Biochemist: The target is a bacterial DinB-like domain-containing protein: MDWAFDITLKNRLILRDFLNDLTLEQLNKIPDGFANNIIWNIYHTLVTQQILVYTLSGLTPLIEDDLVTAYRKGTRPIARVDQLNVEFVKRALISTIEKTKKDYVNGRFKTYTPYTTSTKSTLNKVEDAIEFNNFHEGIHLGYILALRKSI

The starting minibinder is: SDSLFKDDFNDAMSDEGFQLMIQEQEELYQLAASLVEQGRYSSPDFDFSNNPGATEEQIREKLARMARYLLMALEFLRELYAERQAKKAAQ

The two are predicted to dock like this:
């Protein structure tokens, strides 16, 4: 699992670079042809990893329930994200993966609620979810790059 | 529960946005695959060379795994777009 977590962390560093390099206006812009923005995709990446790994393992996510509700699948931007929230996400992008790796090594993930993905694969254990999450984060990286062409 | 991703794509972007996303995903995959093939571990957009204590083969294997995730993502998006177009044609 070390390699799967390293890939996740490398992806998170790329997402953090977008937060450093783009203005608050660019992060919040919803370009023509899209119903969300770059900051939504970054928050969605954060939240979805917590659902797949913590919630489906019967554990409380490392992030607030209000954040999960606001950015889980099927949501769209409802409020402008301010600089204070951007600074939070920069830290959380890294700390959630570092803590997830520590929790995994320490045996905190004991059970898993089986979950069938839209690709028809079933996640039966937390290791499956960690691998699937890298696929999901790669999709949202491509999503962000498409949005970036129009900000 | 099968629809973890579909709401984020089918309802959230135009056909043009979806096609642009597929194009960007393909470029990401091709970049990662090219770096693996050439034995290079960095580009202007990505840097995998900073892995203290890792061998060149270990770094190559990490980048190859990243490329595999990107390929899976690309194939998924192409299938989803084809389903979207088929539903439009059936209406």
């Amino acid at each position: 699992m070390d390699w799967a977590f390293d890939i996740t962390l490398k992806n998170r560093l790329i997402l953090r670079d977008f937060l450093n390099d783009l203005t608050l206006e660019q992060l919040n812009k919803i370009p023509d042809g899209f119903a969300n923005n770059i900051i939504w995709n970054i928050y969605h990446t954060l939240v979805t990893q917590q659902i797949l790994v913590y919630t489906l393992s019967g554990l409380t996510p490392l992030i607030e329930d209000d954040l999960v509700t606001a950015y889980r699948k099927g949501t769209r931007p409802i409020a402008r994200v301010d600089q204070l929230n951007v600074e939070f996400v920069k830290r959380a992008l890294i700390s959630t993966i570092e803590k997830t790796k520590k929790d995994y090594v320490n045996g905190r993930f004991k059970t898993y609620t089986p979950y069938t993905t839209s690709t028809k694969s079933t996640l039966n254990k937390v290791e499956d979810a960690i691998e699937f999450n890298n696929f999901h984060e790669g999709i949202h990286l491509g999503y962000i790059l498409a949005l970036r062409k129009s900000i | 529960s099968d629809s973890l991703f579909k709401d984020d794509f089918n309802d959230a972007m135009s056909d043009e946005g979806f096609q642009l996303m597929i194009q960007e995903q393909e470029e990401l995959y091709q970049l990662a695959a090219s770096l693996v093939e050439q034995g290079r571990y960095s580009s202007p957009d990505f840097d995998f060379s900073n892995n203290p204590g890792a061998t060149e083969e270990q770094i190559r294997e990490k980048l190859a795994r990243m490329a595999r995730y990107l390929l899976m993502a690309l194939e998924f998006l192409r299938e989803l777009y084809a389903e979207r177009q088929a539903k439009k044609a059936a209406q």

Structural biologist: Every structure and outcome here comes from computer prediction, with nothing measured in a lab.

Biochemist: The first trial is Met21Asp, in the binder's first helix, where methionine rests against the target's Tyr143 and Ala146. Is it beneficial, detrimental or neutral?

Structural biologist: Strongly detrimental, by prediction. The binder no longer has a reliable placement, probably because a short, charged side chain suits this nonpolar patch poorly.

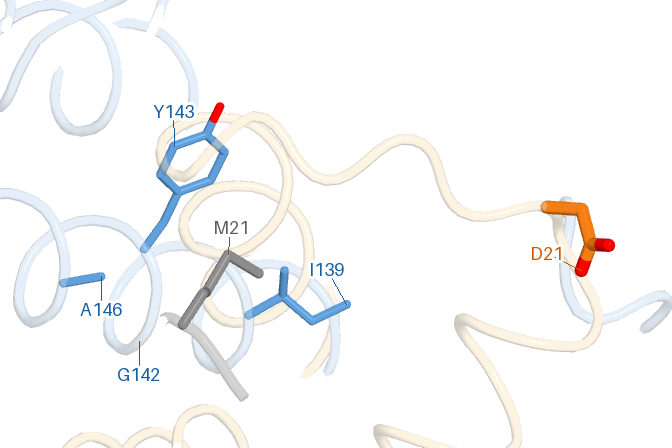
Met21Asp overlaid on the earlier pose, with the old side chain gray, the new one orange, and target Ile139, Gly142, Tyr143 and Ala146 blue. Here and below, any dashes link polar atoms that lie close in one sampled model; the text counts only contacts that most of the models share.

Biochemist: Binder Gln25 hydrogen-bonds to the backbone of target Gly138, and Met72, in the binder's second helix, touches target Phe135. Does Gln25Asp/Met72Leu help, hurt or neither?

Structural biologist: It is predicted to hurt badly, leaving the binding arrangement uncertain. Aspartate is shorter and lacks glutamine's hydrogen-bond donor, which may matter, but either swap could be responsible.

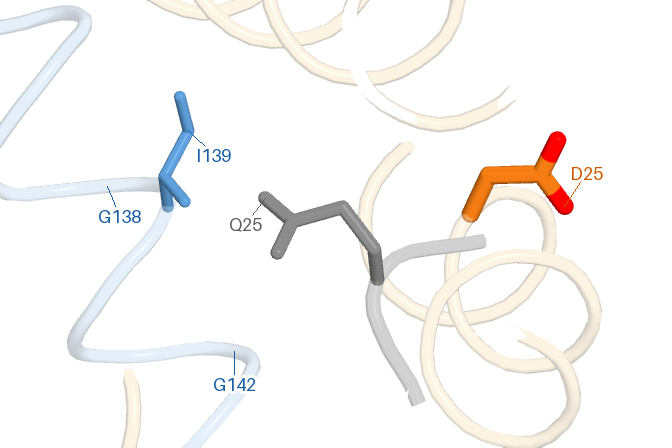
Gln25Asp beside target Gly138, Ile139 and Gly142.

Biochemist: Phe48Lys/Gln58Ile changes a loop residue lying against target Lys10 and a second-helix residue against target Trp3. Does it favour or disfavour binding?

Structural biologist: It disfavours predicted binding, and no dependable pose emerges. Putting lysine beside lysine may cause repulsion, though that swap isn't tested alone.

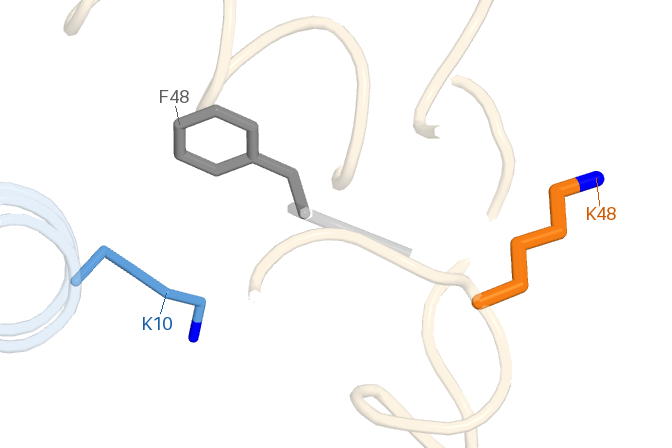
Phe48Lys overlaid on the earlier pose, near target Lys10.

Biochemist: Binder loop residue Leu4 contacts target Lys73, Tyr115 and Phe132. Binder Glu24 touches target Leu145 and Ala146 and forms a salt bridge with Lys149. What is the effect of Leu4Tyr/Glu24Phe?

Structural biologist: Negative, in the prediction. The new contacts are unclear, but tyrosine may crowd the leucine's site, and phenylalanine cannot form the salt bridge.

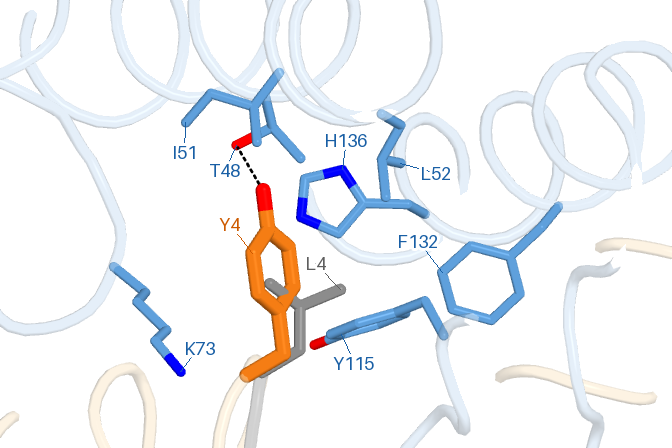
Leu4Tyr among target residues including Lys73, Tyr115, Phe132 and His136.

Biochemist: Leu4Val/Gln58Ser changes that same leucine and the glutamine beside target Trp3. Would the binder hold on more firmly?

Structural biologist: No, it is expected to hold less firmly. Both smaller side chains may fall short of their partners, though there is no trustworthy pose to confirm it.

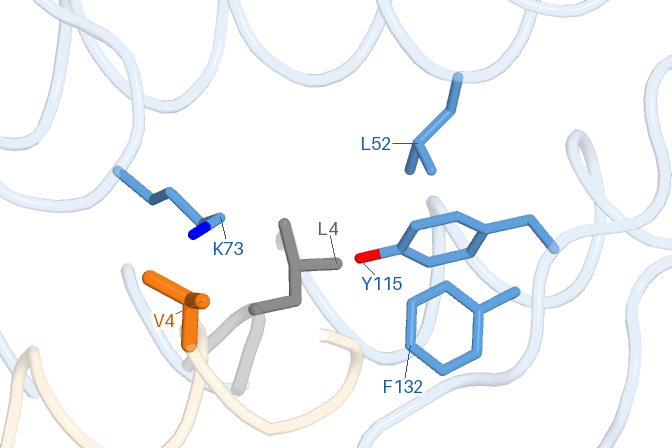
Leu4Val overlaid on the earlier pose, with target Leu52, Lys73, Tyr115 and Phe132.

Biochemist: Binder loop residue Phe9 meets target Ile139 and Tyr143. Tyr69, in the binder's second helix, contacts target Ile7, Glu131, Asn134 and Phe135, hydrogen-bonding to the glutamate. True or false: Phe9Trp/Tyr69Gln outperforms the starting design.

Structural biologist: False, it is predicted to underperform, with no clear docking position. Glutamine may cover the target less well than a ring does, or tryptophan may be too bulky.

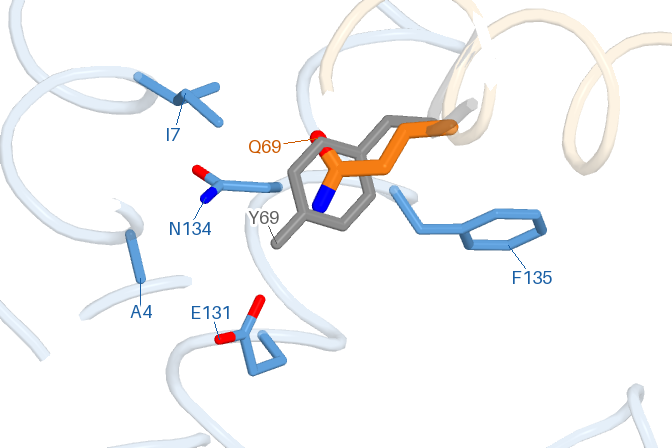
Tyr69Gln with target Ile7, Glu131, Asn134 and Phe135.

Biochemist: Asp2His/Tyr69Phe alters that tyrosine and a loop residue whose backbone hydrogen-bonds to the backbone of target Ser118. Which label fits: beneficial, detrimental or neutral?

Structural biologist: Detrimental, as modelled, so the start remains the best design so far. The contacts are too uncertain to explain it, although histidine might unsettle the binder's opening loop.

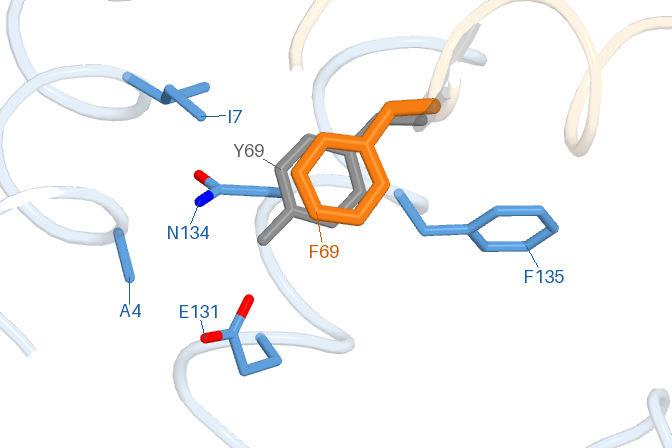
Tyr69Phe with target Ile7, Glu131, Asn134 and Phe135.

Biochemist: Gly17, in the binder's first helix, only grazes target Phe34. How does Gly17Ala rate: does it help, hurt or neither?

Structural biologist: It helps predicted binding greatly, and this becomes the best design so far. The added methyl group settles against target Phe34, although backbone hydrogen bonds from the binder to target Tyr143 and Ala35 drop out. Alanine probably fills a small hydrophobic gap, and it may steady the helix too.

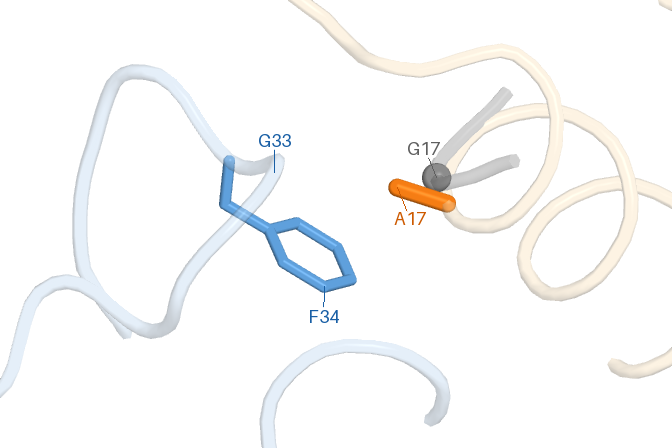
Gly17Ala beside target Gly33 and Phe34.

Biochemist: On that background comes Gln25Met/Arg65Glu. The glutamine bonds to target Gly138, while the second-helix arginine touches target Trp3 and Ile7 and pairs with Glu131. Is binding favoured or disfavoured?

Structural biologist: Heavily disfavoured, by prediction. Binder Met25 lies against target Gly138 and Gly142 without the hydrogen bond, and binder Glu65 keeps only target Ile7. Binder Glu24 also loses its salt bridge. The missing bonds could contribute, as could placing a negative charge near target Glu131.

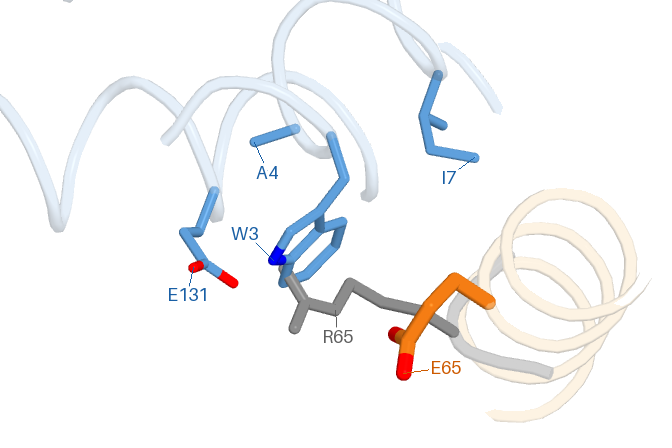
Arg65Glu with target Trp3, Ala4, Ile7 and Glu131.

Biochemist: Binder Phe9 sits against target Ile139 and Tyr143, while Lys62, in the binder's second helix, touches target Trp3 and forms a salt bridge with Asp6. What is the effect of Phe9Lys/Lys62Tyr, briefly?

Structural biologist: Sharply negative, as computed. Binder Lys9 finds no lasting contact, and Tyr62 rests against target Trp3 and Asp6 without the charge pairing. Giving up both a hydrophobic anchor and a salt bridge plausibly explains it.

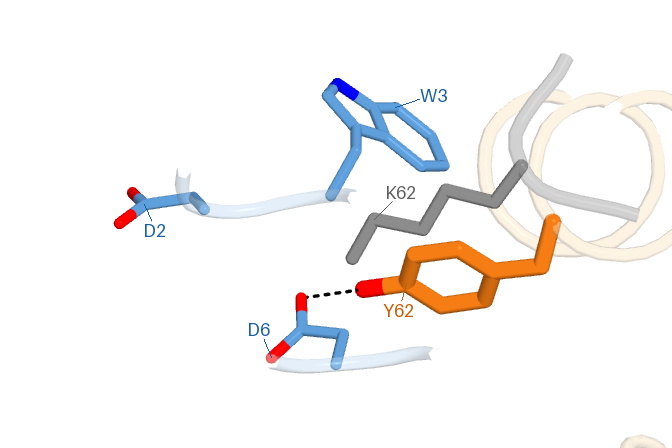
Lys62Tyr with target Asp2, Trp3 and Asp6.

Biochemist: In the binder's loops, Phe5 now contacts target Phe132, Phe135 and Ile139, while Asp45 has no consistent partner. Would Phe5Leu/Asp45Leu hold the target more firmly?

Structural biologist: Yes, much more firmly in the prediction, and both swaps carry forward. Binder Leu5 meets target Phe135, His136 and Ile139, and binder Leu45 reaches target Ile14. Binder Asn51 gains a hydrogen bond to target Asp6, while binder Arg65 loses its salt bridge. The gain could reflect the added hydrophobic contact, a better fit at position 5, or both.

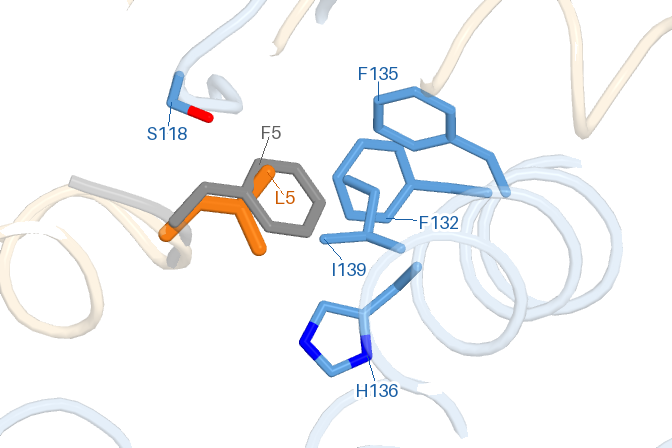
Phe5Leu with target Ser118, Phe132, Phe135, His136 and Ile139.

Biochemist: Binder Met21 now touches just target Tyr143, and Met66, in the binder's second helix, touches target Ile7. True or false: Met21Ile/Met66Phe beats the best design so far.

Structural biologist: True, it is predicted to bind better, and both swaps are kept. Binder Ile21 spans target Phe34, Tyr143 and Ala146, while binder Phe66 stays on target Ile7. The backbones of binder Asp47 and Asn50 gain hydrogen bonds to target Lys10, though binder Asn51 loses its bond and Met13 leaves target Phe34. Fuller nonpolar packing may be the reason, but neither swap can take sole credit.

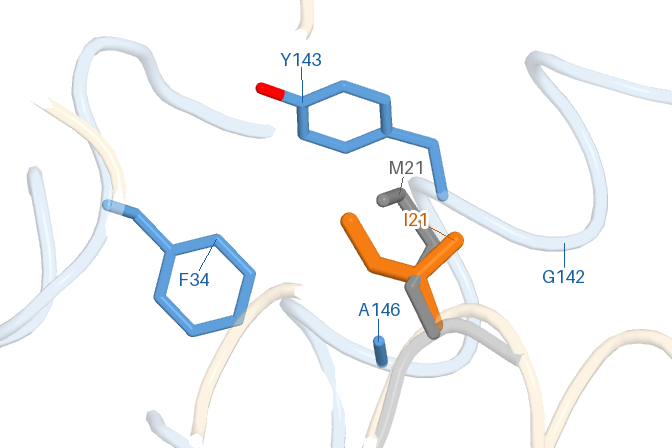
Met21Ile with target Phe34, Gly142, Tyr143 and Ala146.

Biochemist: In the opening loop, binder Asp7 touches target Gly74, and binder Ser14 lies against target Gly33, their backbones hydrogen-bonded. Is Asp7Gly/Ser14Ala beneficial, detrimental or neutral?

Structural biologist: Very detrimental, as modelled, and the binder cannot be placed with confidence. Glycine may loosen the loop, or serine's hydroxyl may help shape it.

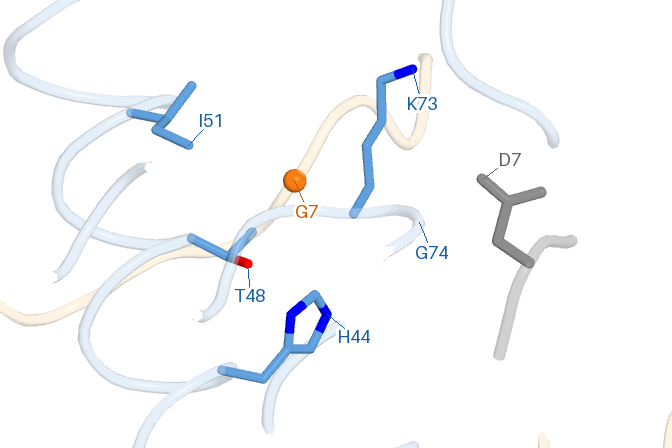
Asp7Gly overlaid on the earlier pose, with target His44, Thr48, Ile51, Lys73 and Gly74.

Biochemist: Glu27, in the binder's first helix, forms a salt bridge with target Lys149. Does Glu27Asp help, hurt or neither?

Structural biologist: Neither, by prediction, so it isn't kept. The shorter aspartate loses the contact, which suggests this bridge is dispensable, perhaps because binder Glu24 pairs with the same lysine.

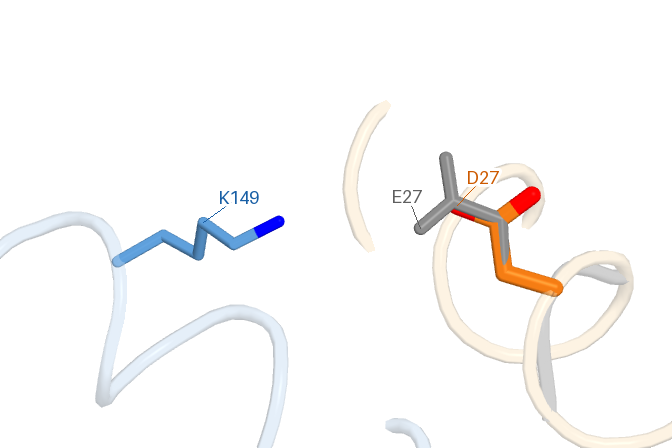
Glu27Asp near target Lys149.

Biochemist: Leu20, in the binder's first helix, touches target Ala146, and Glu61, in its second, has no regular target partner. Does Leu20Ala/Glu61Arg favour or disfavour binding?

Structural biologist: It is expected to do neither, and the best design so far stands. Binder Ala20 only brushes target Ala146, and binder Arg61 stays unengaged. Binder Asn51 and Arg65 regain their bonds to target Asp6 and Glu131, which may offset a small loss of packing.

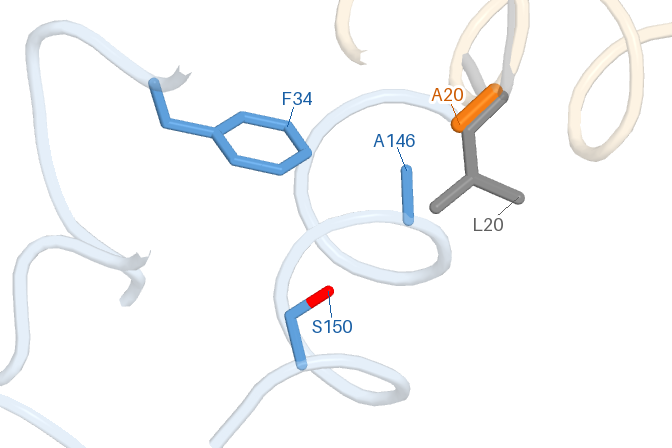
Leu20Ala with target Phe34, Ala146 and Ser150.

Biochemist: Binder Phe48 lies against target Lys10, and binder Tyr69 still hydrogen-bonds to target Glu131 amid Ile7, Asn134 and Phe135. What is the effect of Phe48Tyr/Tyr69Phe?

Structural biologist: Neutral, as computed, so neither is adopted. Binder Tyr48 adds contact with target Ile7, while binder Phe69 gives up the hydrogen bond and picks up target Trp3. The rings seem to matter more than the hydroxyls, which also casts suspicion on Asp2His in the earlier pairing.

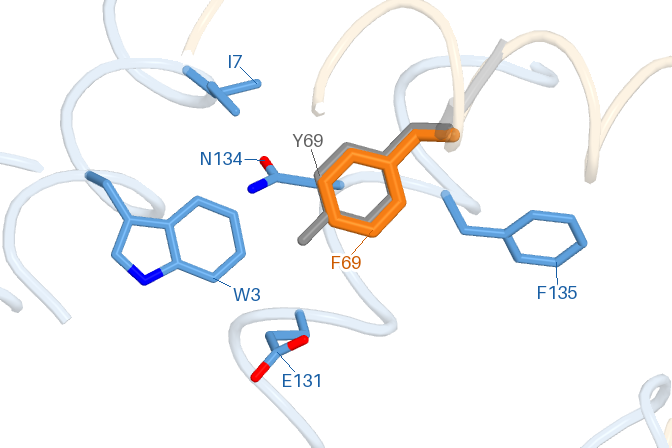
Tyr69Phe with target Trp3, Ile7, Glu131, Asn134 and Phe135.

Biochemist: Arg65Met/Tyr69Phe changes that tyrosine and the arginine, which now touches only target Trp3. True or false: it outperforms the best design so far.

Structural biologist: False, the two are predicted to tie. Binder Met65 and Phe69 both contact target Trp3, while binder Lys62 leaves it. Methionine can apparently stand in for the nonpolar stem of arginine.

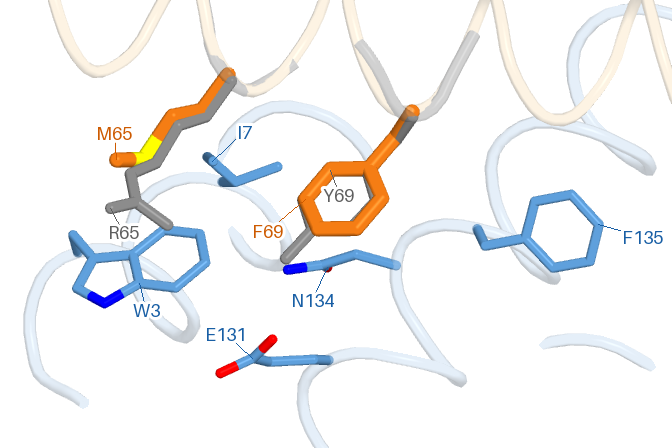
Tyr69Phe and Arg65Met with target Trp3, Ile7, Glu131, Asn134 and Phe135.

Biochemist: Which design is best overall?

Structural biologist: The one carrying Phe5Leu/Gly17Ala/Met21Ile/Asp45Leu/Met66Phe, which has a confidently modelled interface and ranks far above the start in predicted binding: SDSLLKDDFNDAMSDEAFQLIIQEQEELYQLAASLVEQGRYSSPLFDFSNNPGATEEQIREKLARFARYLLMALEFLRELYAERQAKKAAQ

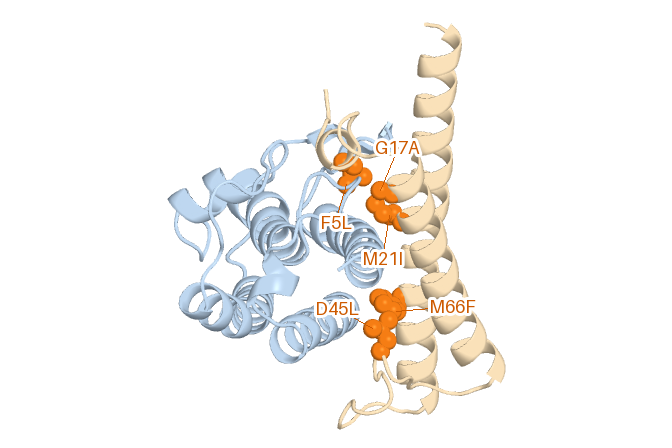
The whole final complex, with the target pale blue, the binder pale orange, and side chains that differ from the start as orange spheres.

Biochemist: So what does this target want from a binder?

Structural biologist: The predictions favour well-fitted nonpolar side chains. The clearest case is alanine rather than glycine at binder position 17, against target Phe34. They also favour leucines at binder positions 5 and 45, facing target Phe135 and Ile14 respectively, and isoleucine at 21 with phenylalanine at 66, facing target Tyr143 and Ile7. Those swaps are only judged in pairs.

Paired trials also suggest keeping the binder's Leu4 and Phe9, aromatic rings at 48 and 69, and its loop residues Asp2, Asp7 and Ser14. The favoured polar contacts are binder Gln25 to the backbone of target Gly138, and salt bridges from binder Glu24 and Lys62 to target Lys149 and Asp6. Binder positions 20, 27 and 61 look more forgiving, and 65 accepts methionine.

Above all, the predictions argue against new charges where the binder packs against the target: aspartate at 21 most directly, and probably lysine at 9 or 48 and glutamate at 65.